Client: The target is the LPS assembly lipoprotein LptE from Thioalkalivibrio, possibly one domain of it, and the binder is a nanobody. Both are numbered sequentially along the chains shown.
Target sequence: MPPQMERTWLTGMNANHGFARELSGLLRAGGVTLVDSREASTAEFRVQRLTTGRRVLSVGGDARVSEYELYMVLEYEVRGRGSEWALEPVTLNITREYVHDPLLVLSQGEQEQALREAMERDLAQLVMFRLQAAR
Starting nanobody: QVQLQESGGGLVQAGGSLRLSCAASGSTFSILAMGWYRQAPGKEREFVAGIASLGSTSYADSVKGRFTISRDNDTVYLQMNSLKPEDTAVYYCAADTGYESPSSGNFDYWGQGTQVTVSS

Folding the sequences together gives this model.
């Protein structure tokens, strides 16, 4: 972890968002102290964009949706407080496809929620790969 | 305890290809998050590619479109195509157990590295 991130202020996202919780857990495990103000921080991790969505990929022979793509786009930057230290802005885009039988409506919401949670965890891990390289 | 062993490095002409492998042994748990890093002489270590524990991937901009990370069980591969002299470095494999790592870094396990040399 960059030494400048010793006390990190996370901004630009809802603290209760699944990605925010996953990233917070990984940062703490990496030895980062999370703070709740700029004044207490040595660096700011700022989320510029966090977009989650779904799009139709194909429809079945009966004209019902059969494939979806879930996607997440994250744009973030990291800057030191009171210094010129900063990491280059990063854009991460992850996607996952899934097949769903629309006649099984009850399972669609559960399947999609589980996939979103997996993607949030993966996205946080991909951020950590980049932060650990910045040492 | 996990042990990582890289292989597949070597000397190659510019425009050539290499495939690096990283075998993880000693794991009795779920598939790890794994990544490739590189360090050239006199430079800082930089991220190359990562594969998260549930399969999502990410690449450094300098290698995007040329390198592909993939996984087969406990072995992670880095396919390196269209190699450039700037890709010359020692390549390291790293693995992380996520929240199960108690150390001050998430990548608790590192390989010894494999040299990649791209001649012009």
């Amino acid at each position: 972890m960059p030494p400048q991130m010793e006390r990190t202020w996370l901004t630009g996202m809802n603290a209760n968002h699944g990605f925010a919780r996953e990233l917070s857990g990984l940062l703490r495990a990496g030895g980062v102290t999370l703070v709740d103000s700029r004044e207490a921080s040595t660096a700011e991790f700022r989320v510029q964009r966090l977009t989650t969505g779904r799009r139709v990929l194909s429809v079945g022979g009966d004209a019902r949706v059969s494939e979806y793509e879930l996607y997440m786009v994250l744009e973030y930057e990291v800057r030191g407080r009171g210094s010129e230290w900063a990491l280059e802005p990063v854009t991460l885009n992850i996607t996952r496809e899934y097949v769903h039988d629309p006649l099984l409506v009850l399972s669609q919401g559960e399947q999609e929620q589980a996939l979103r949670e997996a993607m949030e965890r993966d996205l946080a891990q991909l951020v950590m790969f980049r932060l650990q390289a910045a040492r | 305890q996990v042990q990582l062993q890289e292989s597949g490095g070597g000397l190659v002409q510019a425009g050539g290809s290499l495939r690096l492998s990283c075998a993880a042994s000693g794991s009795t748990f779920s598939i790890l998050a794994m990544g490739w890093y590189r360090q050239a002489p006199g430079k800082e270590r930089e991220f190359v590619a990562g594969i998260a524990s549930l399969g999502s991937t990410s690449y450094a901009d300098s290698v995007k479109g040329r390198f592909t990370i993939s996984r087969d069980n406990d072995t992670v591969y880095l396919q390196m195509n269209s190699l450039k002299p700037e890709d010359t470095a020692v390549y390291y494999c790293a693995a992380d157990t996520g929240y199960e790592s108690p150390s001050s870094g998430n990548f608790d396990y590192w390989g010894q590295g494999t040299q990649v040399t791209v001649s012009s």
Which part of the target does the nanobody face?

Consultant: Mostly helices. One stretch runs from Asp122 to Ala133, mixing greasy residues (Leu126, Met128, Phe129) with polar or charged ones (Asp122, Gln125, Arg130, Gln132). Beside it lie helical Leu26, Ala29 and Gly30, and the strand residues Ile94 and Arg96. In the starting design, the binder's CDR2 covers the Asp122 end, while CDR3 reaches Leu26, Phe129 and Gln132. Structures and rankings here are all computed, and no experiment stands behind them.

Client: Take A33L, in CDR1. How does that mutation fare?

Consultant: A33L is expected to be a weaker binder than the starting design, which stays the current lead. Ala33 rests against the target's Phe129. With leucine there, no reliable binding pose emerges, so the new contacts can't be read. The larger side chain may simply be too big for the space.

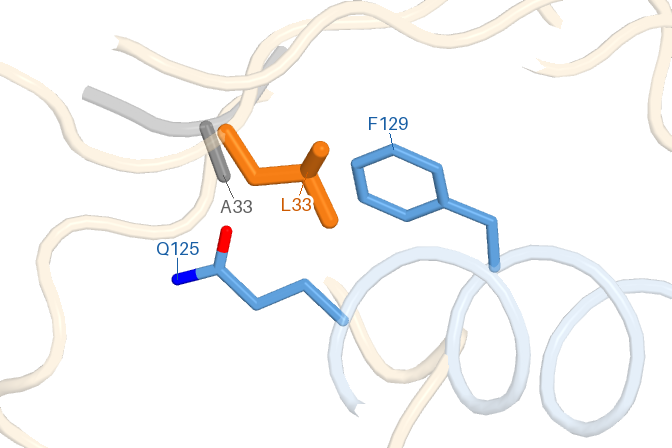
A33L laid onto the earlier pose, with the old side chain gray, the new one orange, and target residues Gln125 and Phe129 blue. Each close-up shows one of several predicted models, with close polar atoms joined by dashes; the text follows the consensus of the predictions, so the two can differ.

Client: And I51F, at the start of CDR2?

Consultant: This mutant ranks lower in the predictions, so the lead is unchanged. Ile51 only grazes Phe129, and the phenylalanine version gives no trustworthy pose. One greasy residue replaces another here, and the contacts don't explain the loss.

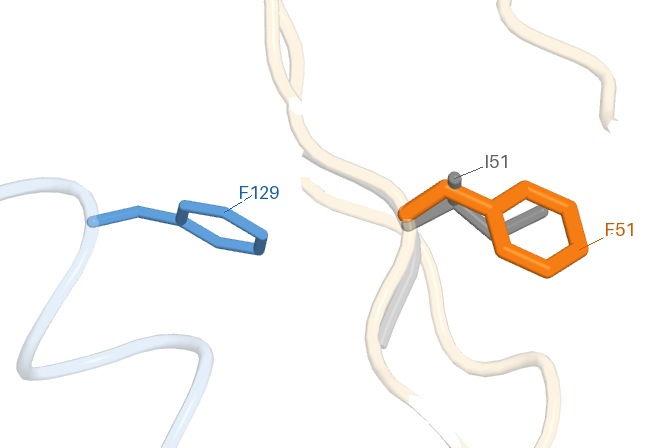
I51F beside the target's Phe129.

Client: Ser56 is also in CDR2. What does S56K do?

Consultant: S56K is predicted to impair binding, and the lead stands. Ser56 touches Ile94 and Asp122 and hydrogen-bonds to Asp122 through both its side chain and its backbone. The lysine mutant has no dependable pose. Its positive charge might seem to suit Asp122, but that evidently isn't enough; the long chain may not fit where a small serine did.

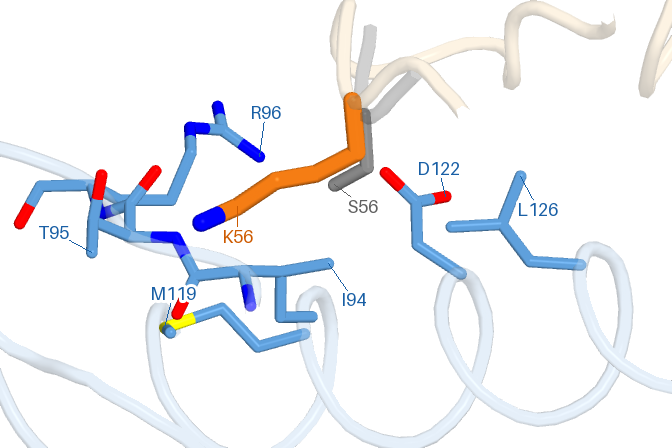
S56K laid onto the earlier pose, near target residues Ile94, Arg96 and Asp122.

Client: What if the same position becomes greasy, as in S56L?

Consultant: That is a predicted loss too, and it isn't carried forward. Leucine can't replace the serine side chain's hydrogen bond to Asp122, which is a likely part of the problem. The model again settles on no clear pose.

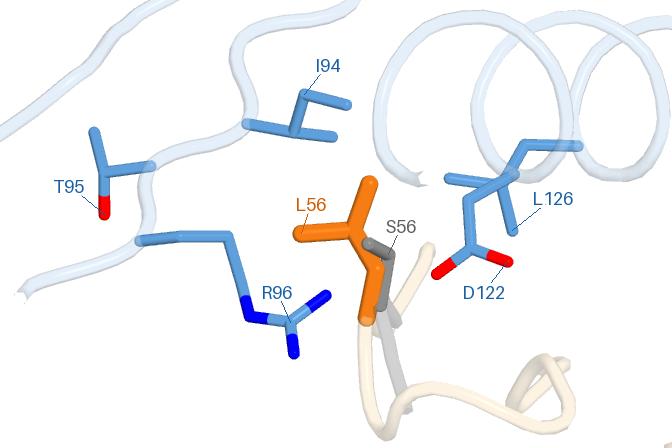
S56L laid onto the earlier pose, near target residues Ile94, Asp122 and Leu126.

Client: Next door, what about G55V?

Consultant: G55V is expected to hurt, leaving the current lead in place. Gly55 has no side chain and meets the target through a backbone hydrogen bond to Asp122. With valine, the pose becomes uncertain. The added bulk may disturb that close approach.

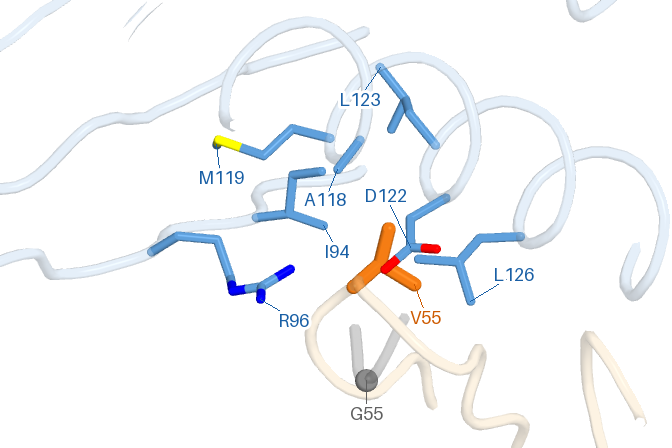
G55V laid onto the earlier pose, near target residues Arg96, Ala118 and Asp122.

Client: Back at Ser56, how does S56E compare?

Consultant: S56E ranks lower than the lead in the predictions and is dropped. Glutamate puts a negative charge where serine was bonding to Asp122, itself negative, so repulsion is a plausible cause. No firm pose is available to check this.

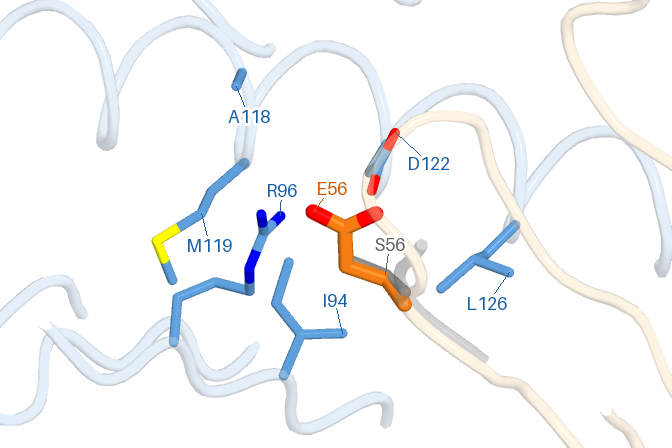
S56E laid onto the earlier pose, near target residues Ile94, Arg96 and Asp122.

Client: Ala52 is another small CDR2 residue. What does A52L do?

Consultant: It is expected to be a weaker binder, so alanine stays. Ala52 nestles against Asp122, Gln125 and Leu126. Leucine would offer more greasy surface to Leu126, yet the modelled complex loses its definition, perhaps because there is little room for a larger side chain.

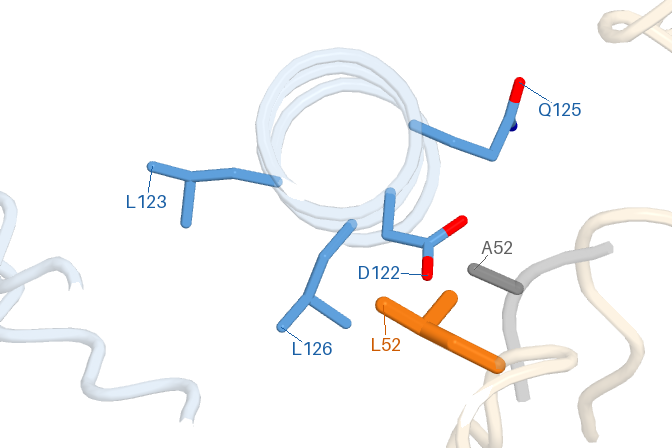
A52L near target residues Asp122, Gln125 and Leu126.

Client: And G50R, where CDR2 begins?

Consultant: G50R is predicted to impair binding, and the lead doesn't change. Gly50 makes only slight contact with Leu126 and Phe129. Arginine brings a long, charged side chain up to those two greasy residues, a poor match on polarity. Its pose can't be relied on.

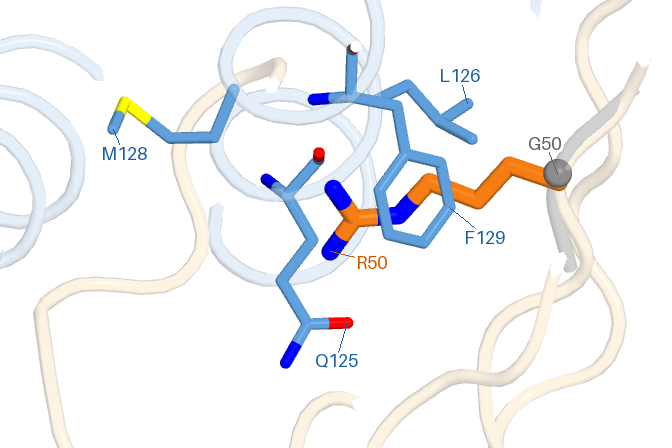
G50R laid onto the earlier pose, near target residues Leu126, Met128 and Phe129.

Client: Does a positive charge do anything at position 52, with A52K?

Consultant: A52K is a predicted loss, and the current lead holds. Lysine could in principle attract Asp122, but no convincing pose shows it doing so. As with A52L, a much larger side chain replaces alanine, and size is the simplest explanation that covers both.

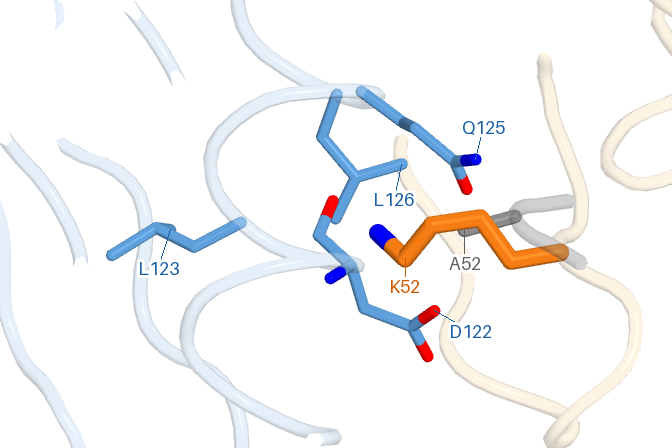
A52K laid onto the earlier pose, near target residues Asp122, Gln125 and Leu126.

Client: Moving to CDR3, what about S104Y?

Consultant: S104Y is predicted to bind about as well as the lead, so it isn't adopted. Ser104 hardly meets the target, coming near only Ala29 and Gly30. Tyrosine does settle against Ala29, but this one extra contact with a small residue seems to add little.

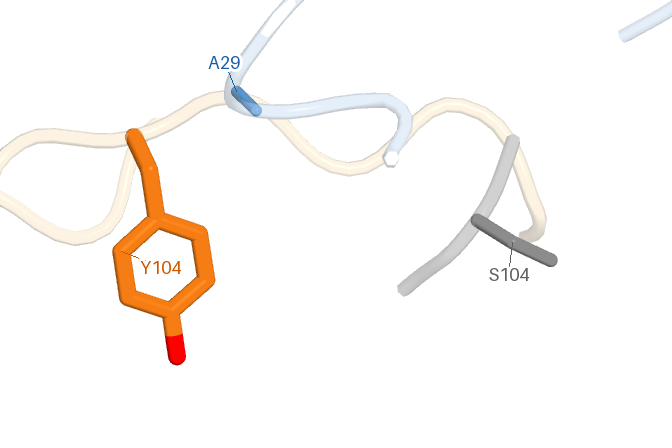
S104Y in its new pose, with the old binder laid on top, near the target's Ala29.

Client: And N106P, also in CDR3?

Consultant: N106P is expected to be a much stronger binder, and it becomes the current lead. Asn106 had used its side chain to hydrogen-bond to the backbone of Leu26. Pro106 gives that up, lies against Ala29, Gly30 and Met128, and makes a backbone hydrogen bond to Gln132. Elsewhere, the binder's Tyr37 now touches Phe129 and its Leu54 reaches Arg96. A nonpolar side chain probably suits this largely nonpolar patch better than asparagine.

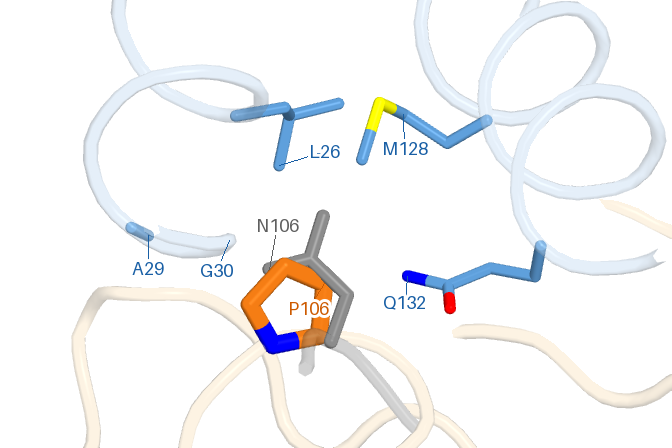
N106P near target residues Leu26, Ala29, Met128 and Gln132.

Client: With N106P in place, what does D96L do, at the CDR3 residue Asp96?

Consultant: D96L ranks higher than the lead in the predictions and is carried forward. Asp96 had no steady contact with the target; Leu96 sits against Gln125 and Met128. Leu32 also gains Gln125, and Ala94 gains Phe129. There are costs: Tyr59 loses its backbone hydrogen bond to Arg130, and Phe107 loses Phe129. Trading an idle charge for a greasy side chain near Met128 likely accounts for some of the gain.

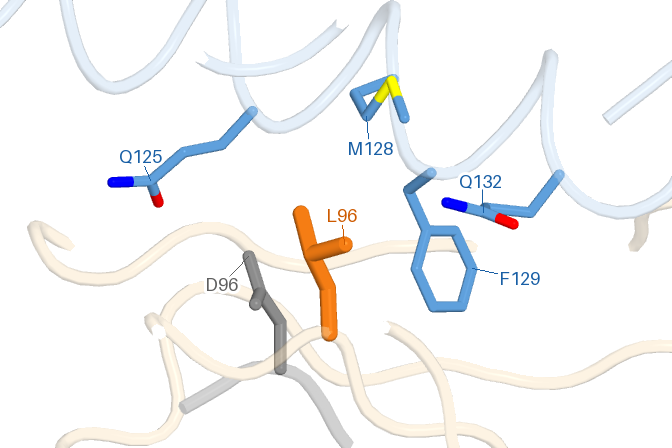
D96L near target residues Gln125, Met128, Phe129 and Gln132.

Client: Position 33 again, this time smaller: A33G?

Consultant: A33G is predicted to improve binding, and it joins the lead. The gain doesn't come from direct contact, since Gly33 touches Phe129 less than Ala33 did. Instead, Glu44 now meets Arg135, Arg45 hydrogen-bonds to the backbone of Gln132, and Leu54 regains Arg96, while Ala94 loses Phe129 and Leu96 loses Met128. Perhaps the smaller residue lets the binder settle differently, which would also fit the result for A33L.

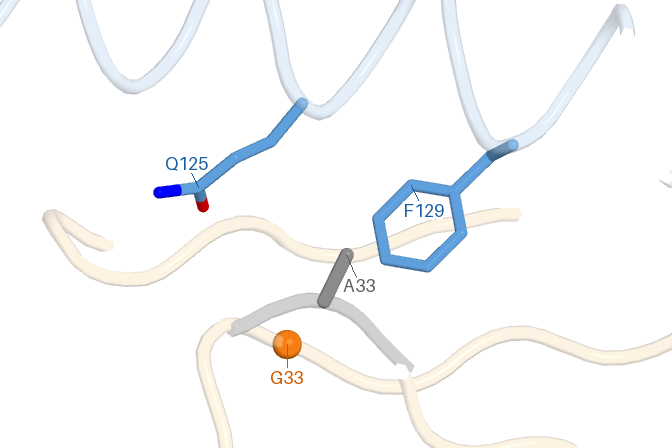
A33G near target residues Gln125 and Phe129.

Client: On that lead, how about S58F in CDR2?

Consultant: S58F is expected to be a far weaker binder, so Ser58 stays. Serine touches Leu126 and hydrogen-bonds to Arg130. Phenylalanine keeps both neighbours and adds Leu92, but it cannot make that side-chain hydrogen bond. Arg45 and Tyr59 lose hydrogen bonds as well, and Phe107 loses Leu26. The extra greasy contact apparently doesn't repay the lost polar ones.

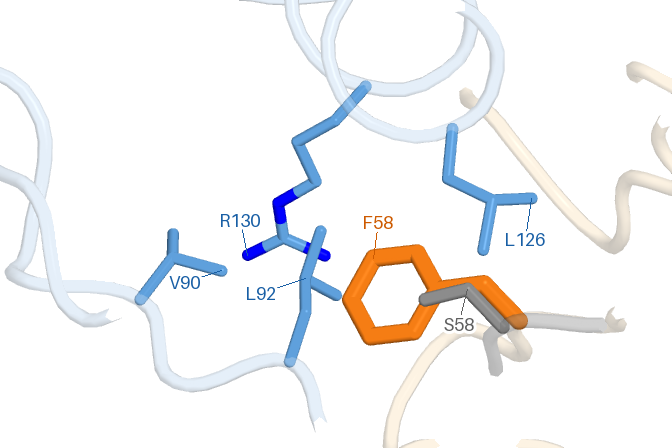
S58F near target residues Leu92, Leu126 and Arg130.

Client: And its neighbour, T57L?

Consultant: A large predicted loss; the lead is unchanged. Thr57 merely skims Leu126, and the leucine mutant yields no pose worth interpreting. Nothing in the contacts accounts for so big a drop.

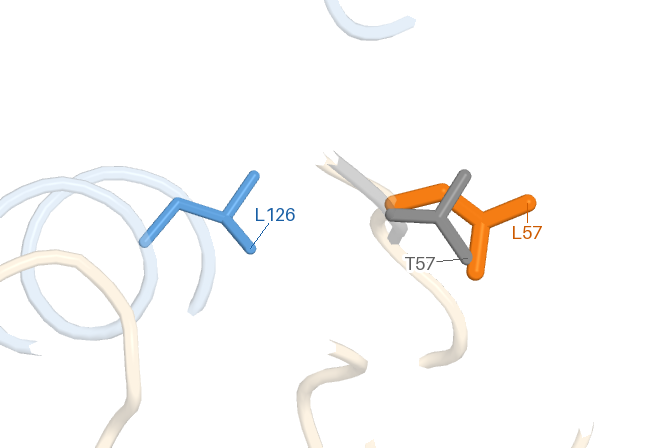
T57L laid onto the earlier pose, near the target's Leu126.

Client: What happens with F107T in CDR3?

Consultant: F107T is predicted to weaken binding, so phenylalanine is kept. In the current lead, Phe107 covers Leu26, Ala29, Gly30 and Met128. Thr107 leaves them all and only brushes Gln132. Leu96 and Ala94 pick up Met128 and Phe129, but Glu44 lets go of Arg135. Threonine is probably too small and too polar to fill in for the aromatic ring.

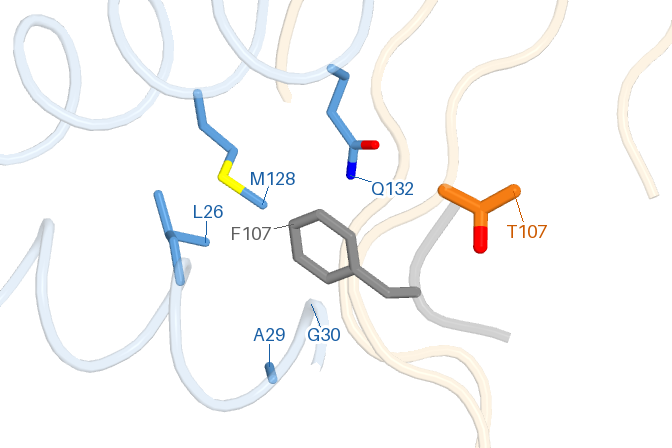
F107T near target residues Leu26, Ala29, Met128 and Gln132.

Client: And S53D, back in CDR2?

Consultant: S53D ranks far lower in the predictions and is set aside. Ser53 makes backbone hydrogen bonds to Asp122 and Gln125, plus a side-chain one to Gln125. Aspartate places a negative charge close to Asp122, so repulsion is a reasonable suspicion, though the mutant's pose is too uncertain to confirm it.

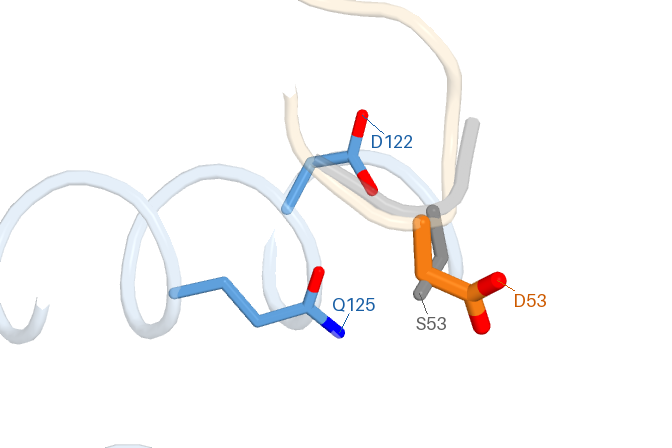
S53D laid onto the earlier pose, near target residues Asp122 and Gln125.

Client: Where does that leave the best design?

Consultant: It is the starting nanobody plus N106P + D96L + A33G, predicted to bind much more strongly than the start.
Final nanobody: QVQLQESGGGLVQAGGSLRLSCAASGSTFSILGMGWYRQAPGKEREFVAGIASLGSTSYADSVKGRFTISRDNDTVYLQMNSLKPEDTAVYYCAALTGYESPSSGPFDYWGQGTQVTVSS

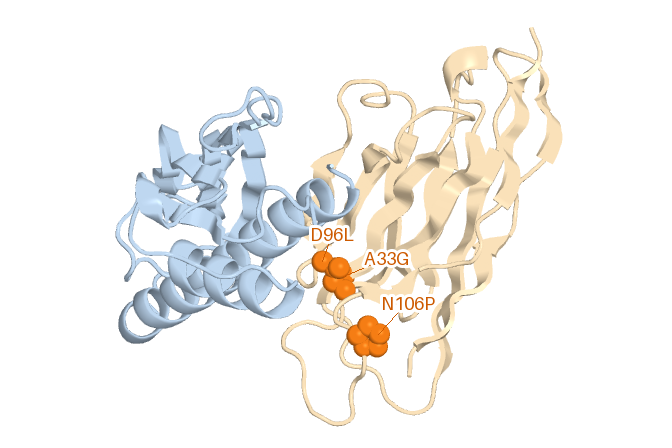
The whole final complex, with the target pale blue, the binder pale orange, and the side chains that differ from the start shown as orange spheres.

Client: So what does this target want from a binder?

Consultant: Around Asp122, the predictions favor a compact, polar CDR2. Ser53, Ser56 and Ser58 supply hydrogen bonds to Asp122, Gln125, Arg96 and Arg130, and every replacement tried at them ranks lower. Ala52 and Gly55 look best left small. Avoid adding negative charge near Asp122, but don't count on positive charge either: lysine fails to help at 52 or 56. Gly50, Ile51 and Thr57 also tolerate no change tried, though their few contacts don't say why.

CDR3 favors greasy side chains. Phe107 covers Leu26, Ala29, Gly30 and Met128, and threonine is a poor substitute. Leucine at 96 beats aspartate, and in the final model it lies against Phe129 and Gln132. Proline at 106 brings the largest predicted gain, yet it has no listed contact of its own in the final model, so part of its benefit may be indirect. Position 104 seems indifferent to tyrosine.

At position 33, facing Phe129, the predictions favor glycine over alanine, and leucine does worse than alanine, although the two changes were judged in different backgrounds. Tyr37, Phe47, Leu54 and Tyr99 also contribute contacts, but no mutation tests them, so keeping them is the cautious choice.